Side-chain swaps in a minibinder against recombination endonuclease VII

The target is recombination endonuclease VII from Streptomyces, possibly a single domain of it.

Target sequence: MVQLGAIQCLHCRQCKPLSEFSKLNVSGDPRPYCKPCNAERVRLRHYNVTREFVEQLLLIQEGKCAICGDPAPAEVTMHIDHDHACCPVGRSCGACVRGLLCNRCNYHGLGWYEALPPQLRTFGLLNSYLSLPPARRLRMEVTPPAAA

Starting binder sequence: MSKLIKKVVEKGLETKNEKLFKLAARLKELVDSGKMSEKKADKFAKIILKYADDPMMLAFLLSLINAILQAEKAGEMTEAAEKVFERHFHHHHR

Modelled complex:
């Protein structure tokens, strides 16, 4: 009904005002996702990972930044970190995702550190993360062995 | 010693933060040895003061400044040290 001005989000199933949705496809069947659910969908597609994989990362990281160990503030989504040597354009193939980081460690830690020549990279906490990031540990456990 | 490096020392005294003293000493060493201009050192000092209350950020900055100092002492990585310095200021101060 026009008077209600609300539709149900396909993902979270909540009925929300139209202002909480992006514009619908003019020519097609709309799959309306509210702005937060659409942002999640775009983020997962951008990094080529599933929600289940990100949830497993968060579980293995105990809800904390993989580098500094600080918990994510309420309502703040941690950054998905990936190896820019593998995928330099800012999207990820999925396989080069390393972990979930707070904004500080993502931009102000790894950004500076990975720009250093390797022989100058002597910071233990950053080296530990890069040598065995949570995503690699998770993939080693869920990837079946090659067929004998 | 530049005014901004002196302010880093003063902030370290106020907060009793050892990392601020170490950061100031490293910047002073780079300036005194001629390996870093006073102008570049002041840019670093501004960033240190901006993050003076963030222990992890200070640890990152100390690691970076120590790497620059090590590279400058070796005489082999002036371009690398300069690129890391420029990336920090251009990335953060756009």
């Amino acid at each position: 009904m026009v008077q209600l001005g609300a539709i149900q989000c396909l993902h979270c199933r909540q009925c929300k005002p139209l202002s909480e949705f992006s514009k619908l496809n003019v020519s097609g069947d709309p799959r309306p996702y509210c702005k937060p659910c659409n942002a999640e969908r775009v983020r997962l597609r951008h990094y080529n990972v599933t929600r289940e994989f990100v949830e497993q990362l968060l579980l293995i990281q105990e809800g904390k930044c993989a580098i500094c160990g600080d918990p994510a503030p309420a309502e703040v989504t941690m950054h998905i970190d990936h190896d820019h040597a593998c995928c330099p354009v800012g999207r990820s193939c999925g396989a080069c995702v390393r972990g979930l980081l707070c904004n500080r460690c993502n931009y102000h830690g790894l950004g500076w550190y990975e720009a250093l020549p390797p022989q100058l990279r002597t910071f233990g906490l950053l080296n530990s993360y890069l040598s065995l990031p949570p995503a690699r540990r998770l993939r080693m456990e869920v990837t079946p062995p090659a067929a004998a | 010693m530049s005014k901004l490096i002196k302010k880093v020392v003063e902030k370290g005294l106020e907060t009793k933060n050892e990392k601020l003293f170490k950061l100031a000493a490293r910047l002073k060493e780079l300036v005194d040895s001629g390996k870093m201009s006073e102008k570049k050192a002041d840019k670093f000092a501004k960033i240190i003061l901006k993050y003076a209350d963030d222990p992890m950020m200070l640890a990152f900055l100390l690691s970076l400044i120590n790497a620059i100092l090590q590279a400058e002492k070796a005489g082999e990585m002036t371009e690398a040290a300069e690129k890391v310095f420029e990336r920090h200021f251009h990335h953060h101060h756009r």

All structures and binding changes described here come from computation, and none has been observed in an experiment.

The first design changes binder Ala80 to Glu in helix 5, where the alanine rests against target Pro117. Predicted binding is essentially unchanged, and the starting binder remains the working design. The glutamate still touches Pro117, so this position seems to have room for a longer, charged side chain.

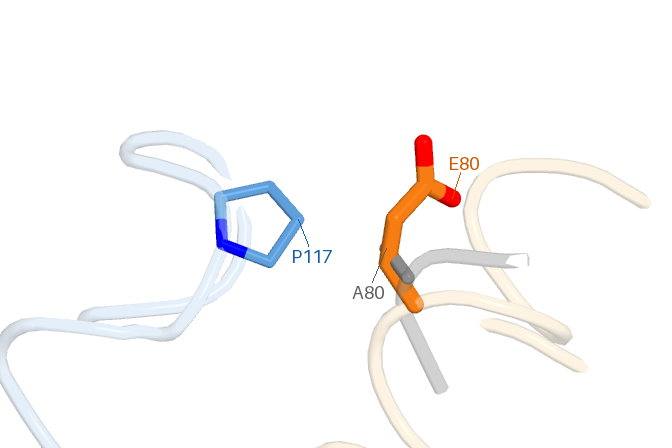
Ala80 to Glu beside target Pro117, with the old side chain in gray, the new one in orange and target residues in blue. In every panel, a dashed line is a polar contact in that particular model; the text goes by what most predictions agree on, which may be fewer bonds.

The next swap, Ala59 to Gly, removes a helix 4 methyl group that contacts target Phe123. The prediction is about level, and the swap is not kept. Glycine only grazes Phe123, but binder Met56 now reaches that ring, perhaps compensating. Binder Val84 loses target Ala115 and Leu116.

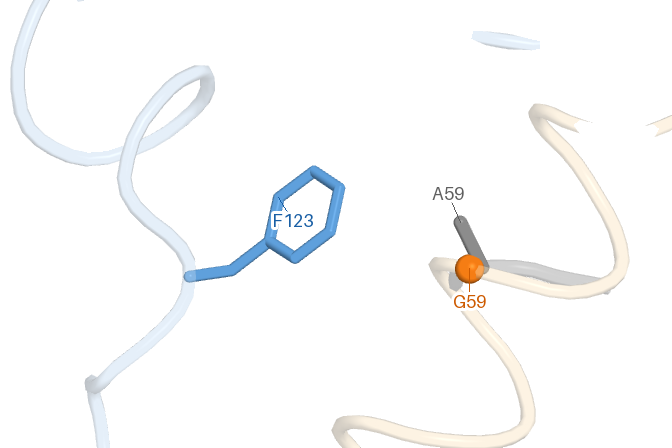
Ala59 to Gly near target Phe123.

Binder Phe60, also in helix 4, lies against target Cys105, His108, Gly109, Phe123 and Leu126. Changing Phe60 to Ser is predicted to diminish binding greatly, and the swap is dropped. No reliable bound arrangement emerges. A small, polar serine probably cannot fill the largely nonpolar site that the ring occupies.

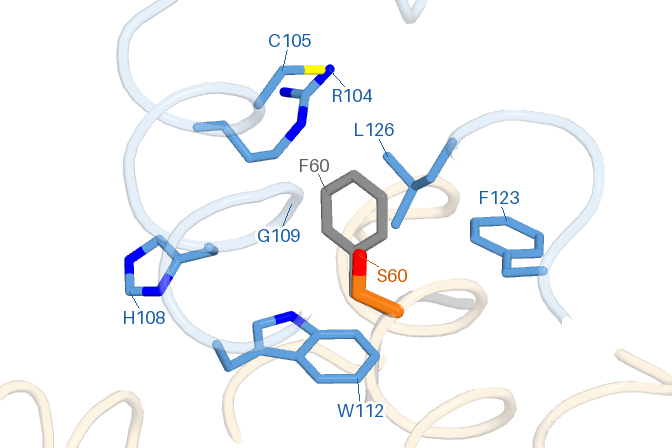
Phe60 to Ser among target Arg104, Cys105, His108, Gly109, Trp112, Phe123 and Leu126.

Met56 to Ile alters a helix 4 residue that touches target Cys68, Arg104 and Leu125. This design is predicted to bind worse and is set aside. Isoleucine retains only Cys68, likely because its shorter, branched side chain lacks methionine's flexible reach.

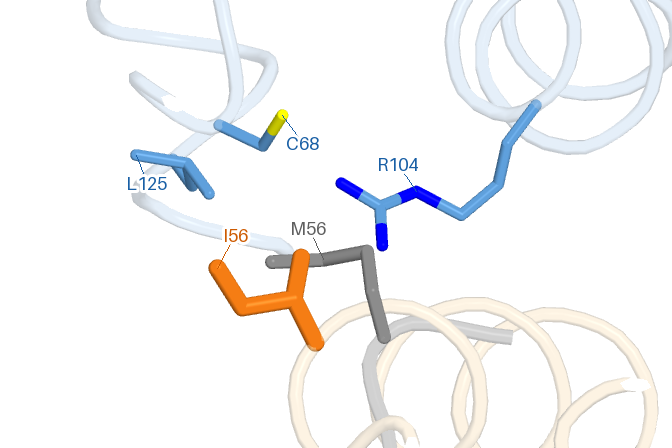
Met56 to Ile with target Cys68, Arg104 and Leu125.

Leu64 to Asp and Val84 to Gly come together. The leucine, in helix 4, contacts target Trp112, and the valine, in helix 5, contacts target Ala115 and Leu116. Predicted binding stays much the same, and neither swap is retained. The binder shifts, with Asp64 touching and hydrogen bonding to Trp112 and Gly84 just brushing it. Binder Glu76 gains a hydrogen bond to target Gln119 and binder Phe60 reaches target Arg104, while binder His88 leaves Trp112. Gains and losses may cancel.

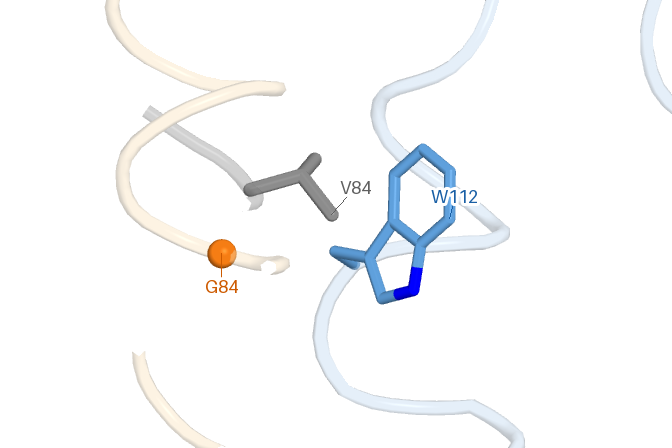
Val84 to Gly near target Trp112, with the old binder overlaid on the new pose.

Another design pairs Met57 to Phe with Ala67 to Leu, both in helix 4. The methionine lies against target Arg104 and His108, while the alanine scarcely reaches target Leu116 and Leu120. The pair comes out far behind in the prediction and is discarded. The binder's placement becomes uncertain. Extra bulk may crowd the interface, though either swap could be responsible.

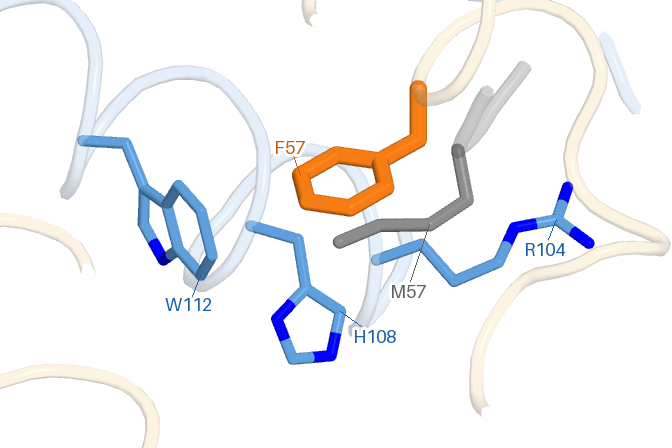
Met57 to Phe with target Arg104, His108 and Trp112.

Phe60 to Ile revisits the ring that contacts target Cys105, His108, Gly109, Phe123 and Leu126. Predicted binding is reduced, so phenylalanine stays. Isoleucine reaches only Phe123, although binder Tyr51 and His92 pick up target His108 and Tyr107, respectively. The penalty is milder than with serine, suggesting that nonpolar character helps but the site also needs the ring's breadth.

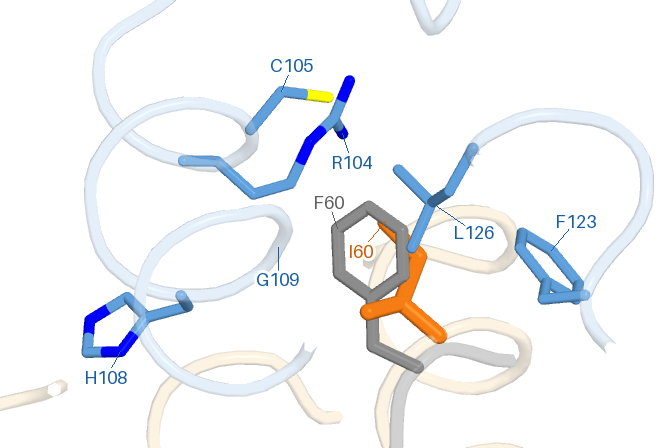
Phe60 to Ile among target Arg104, Cys105, His108, Gly109, Phe123 and Leu126.

Met57 to Asp is combined with Ala80 to Phe. The methionine touches target Arg104 and His108, and the alanine touches target Pro117. This design is predicted to bind much worse and goes no further. It yields no dependable complex. Aspartate may forfeit useful nonpolar contact, or the rigid ring may fit poorly where a flexible glutamate is tolerated; the two effects cannot be separated.

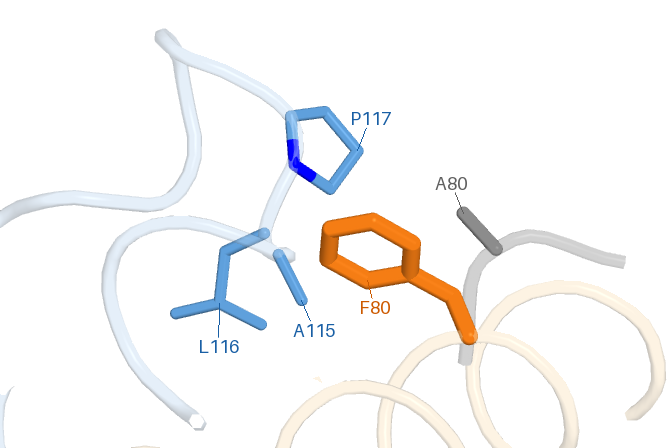
Ala80 to Phe near target Ala115, Leu116 and Pro117, with the variant overlaid on the earlier pose.

Ile5 to Val trims a helix 1 residue that has no lasting contact with the target. The swap is predicted to boost binding, and this becomes the working design. Valine makes no consistent target contact either, so the contacts do not explain the gain.

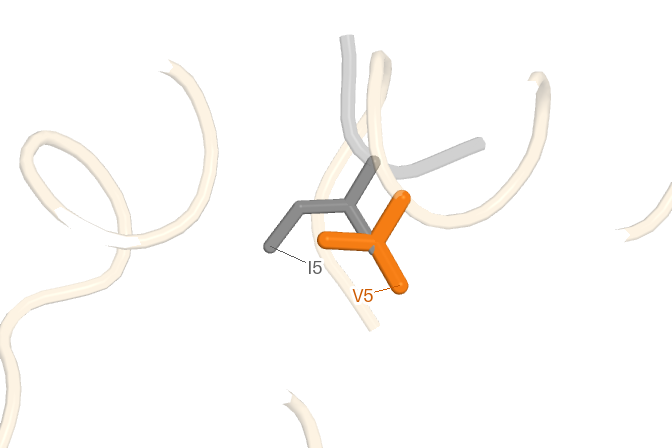
Ile5 to Val, with no target residue close enough to draw.

The following design makes Met77 to Leu and Phe89 to Met. The methionine, in helix 5, contacts target Pro117 and Gln119, and the phenylalanine, in a loop, touches target Trp112 in the working design. Predicted binding is improved, and both swaps are carried forward. Leu77 keeps both partners and adds target Leu120, while Met89 has no regular contact. Binder Ile47 meets Trp112, and binder Tyr51 touches and hydrogen bonds to target His108. Binder Met56 loses target Cys68, and binder Phe60 loses target Cys105 and His108. Better nonpolar packing may contribute, but neither swap can be credited alone.

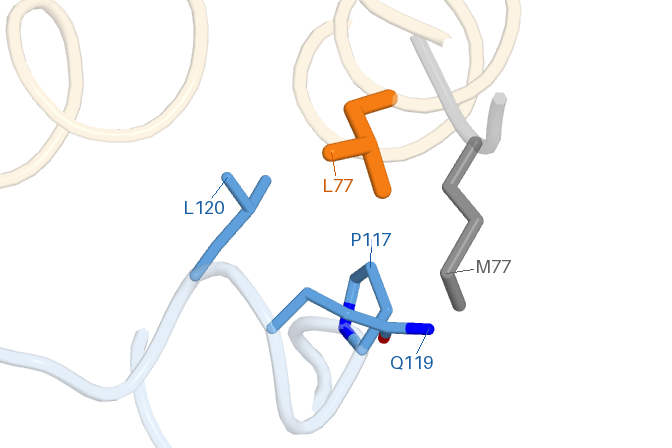
Met77 to Leu with target Pro117, Gln119 and Leu120.

Val84 to Tyr enlarges a residue now nestled against target Trp112, Ala115 and Leu116. The design falls far behind in the prediction and is not adopted. Tyrosine touches target Gly111 and Trp112 and hydrogen bonds to the Gly111 backbone, but the binder moves. Despite new contacts with target Arg104 and Cys68, binder Ile47 loses Trp112 and binder Tyr51 loses target His108. The ring is probably too large for the original fit.

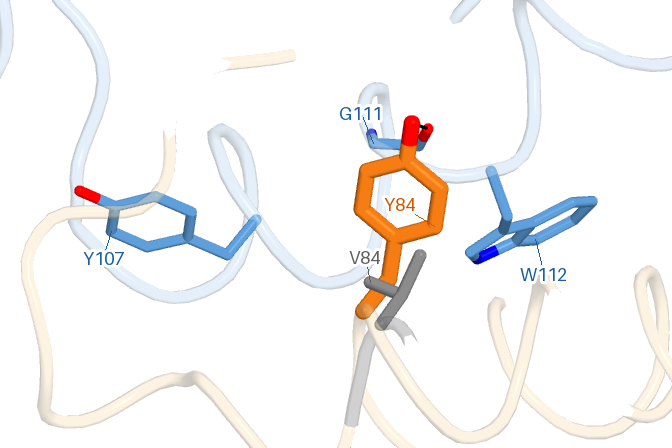
Val84 to Tyr near target Tyr107, Gly111 and Trp112, with the old binder overlaid on the new pose.

Met56 to Glu is tried with Arg94 to Glu. The methionine contacts target Arg104, Phe123 and Leu125. The arginine, at the binder's C terminus, forms salt bridges with target Asp81 and Glu114, makes a backbone hydrogen bond to target Tyr47, touches target His84 and lies near the like charge of target Arg98. Predicted binding is sharply reduced, and both swaps are dropped. No trustworthy pose is found. Glu94 would face two acidic residues and Glu56 would bring charge to nonpolar neighbors, so either could be harmful.

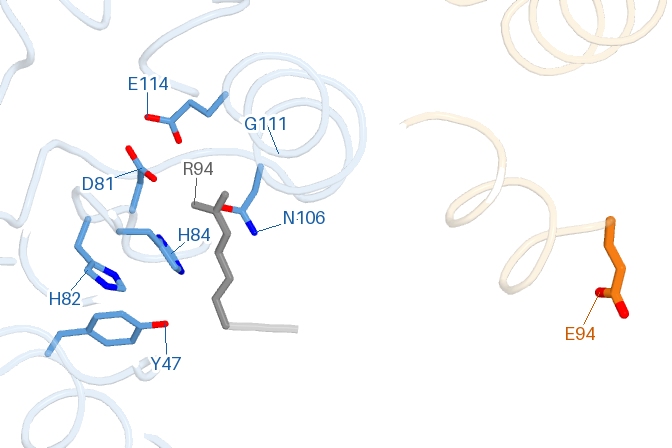
Arg94 to Glu near target Tyr47, Asp81, His82, His84, Asn106, Gly111 and Glu114, with the variant overlaid on the earlier pose.

Asn66 to Asp adds a charge at a helix 4 position with no persistent target contact. The prediction hardly moves, and the working design stands. Aspartate also stays clear of the target, which likely accounts for the indifference.

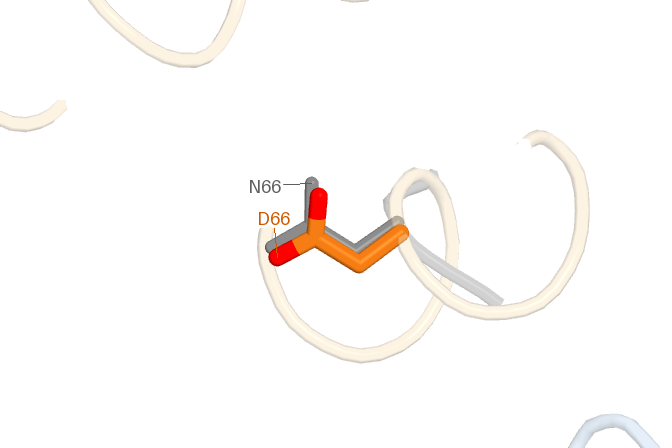
Asn66 to Asp, with no target residue close enough to draw.

Asp54 to Ser is paired with Ala59 to Gly. The aspartate, in the loop before helix 4, forms a salt bridge with target Arg104, and the alanine touches target Phe123. The pair comes out ahead in the prediction and becomes the working design. Ser54 and binder Tyr51 lie against Arg104, binder Asp53 takes over the salt bridge, and Gly59 only skims Phe123. Binder Met56 regains target Cys68 but loses Arg104 and target Leu125, and binder Ile68 loses target Leu120. Since Gly59 alone was neutral in the starting binder, the rearrangement around Arg104 is a plausible cause, but Ser54 is never tested separately.

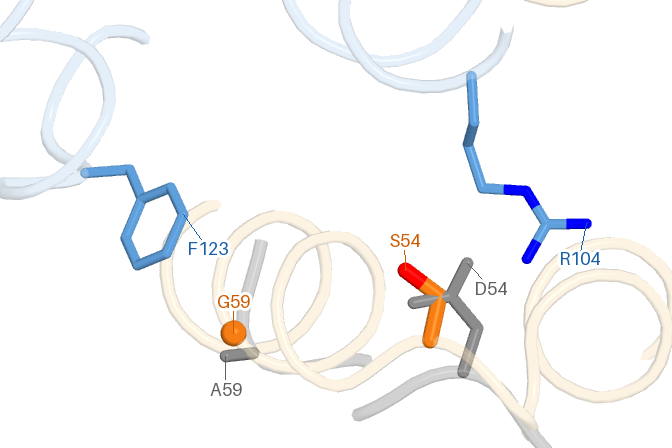
Asp54 to Ser and Ala59 to Gly with target Arg104 and Phe123.

Met89 to Gln accompanies Arg94 to Glu. The methionine has no stable target contact. The arginine retains the partners described above and now also touches target Asn106, Tyr107 and Gly111, hydrogen bonding to the Asn106 backbone. This design is predicted to bind far worse and is rejected. The complex cannot be modelled with confidence. Charge reversal beside target Asp81 and Glu114 is the likelier cause, although it is again not isolated.

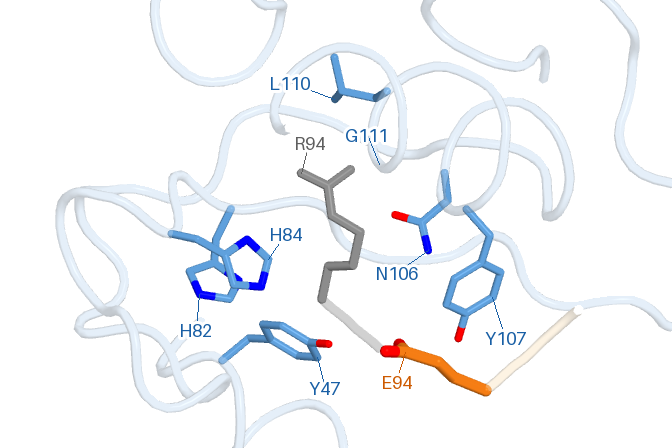
Arg94 to Glu near target Tyr47, His82, His84, Asn106, Tyr107, Leu110 and Gly111, with the variant overlaid on the earlier pose.

Val84 to Tyr is made in the current working design, where the valine still contacts target Trp112, Ala115 and Leu116. The swap is predicted to diminish binding severely, and valine is kept. Tyrosine touches Trp112 and Leu116 and hydrogen bonds to the backbone of target His108 and Gly109. The binder shifts again, and its Ile47, Tyr51 and Met57 all lose Trp112. New hydrogen bonds apparently do not repay the disrupted packing.

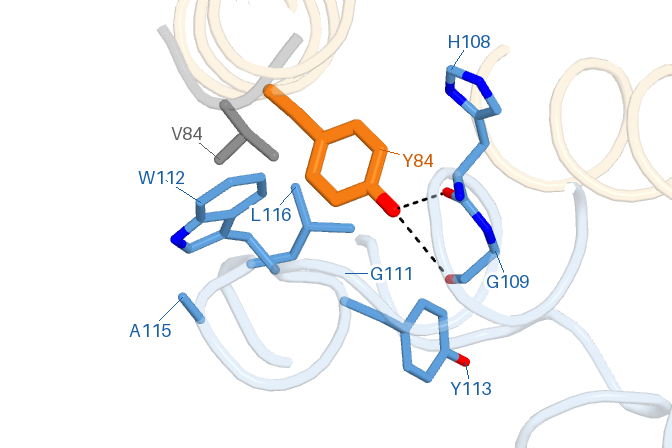
Val84 to Tyr among target His108, Gly109, Gly111, Trp112, Tyr113, Ala115 and Leu116.

The best design overall carries Ile5 to Val, Asp54 to Ser, Ala59 to Gly, Met77 to Leu and Phe89 to Met. It is predicted to bind far better than the starting binder, with a confidently modelled interface.

Final binder sequence: MSKLVKKVVEKGLETKNEKLFKLAARLKELVDSGKMSEKKADKFAKIILKYADSPMMLGFLLSLINAILQAEKAGELTEAAEKVFERHMHHHHR

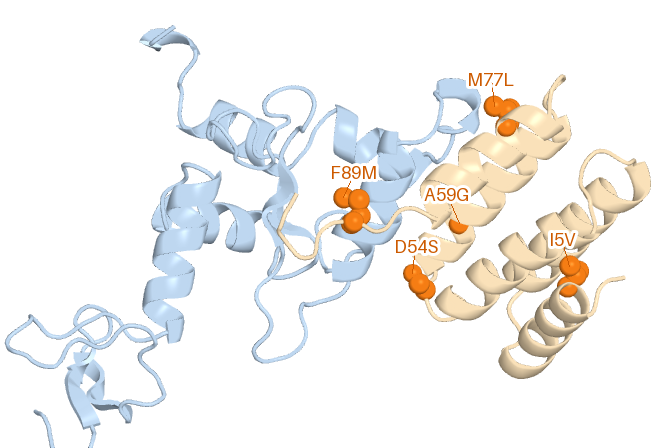
The final complex, with the target in pale blue, the binder in pale orange and side chains that differ from the start as orange spheres.

The predictions favor a binder that covers the target's nonpolar surface around Trp112, Leu116, Leu120 and Phe123. Binder position 60 is central and prefers a broad aromatic ring to serine or isoleucine. Position 56 favors flexible methionine over isoleucine, and position 84 suits a compact side chain such as valine. On less direct evidence, the binder benefits from Met57, Leu77 near target Leu120, and Ile47 and Tyr51 against target Trp112.

Around this core, the predictions favor an acidic partner for target Arg104, supplied by binder Asp53, and a positive side chain at binder position 94 facing target Asp81 and Glu114. Binder positions 59, 66 and 80 tolerate glycine, aspartate and glutamate, respectively. The changes to avoid are shrinking Phe60, placing isoleucine at 56 or tyrosine at 84 and, judging only from paired swaps, replacing Met57 or reversing the charge of Arg94.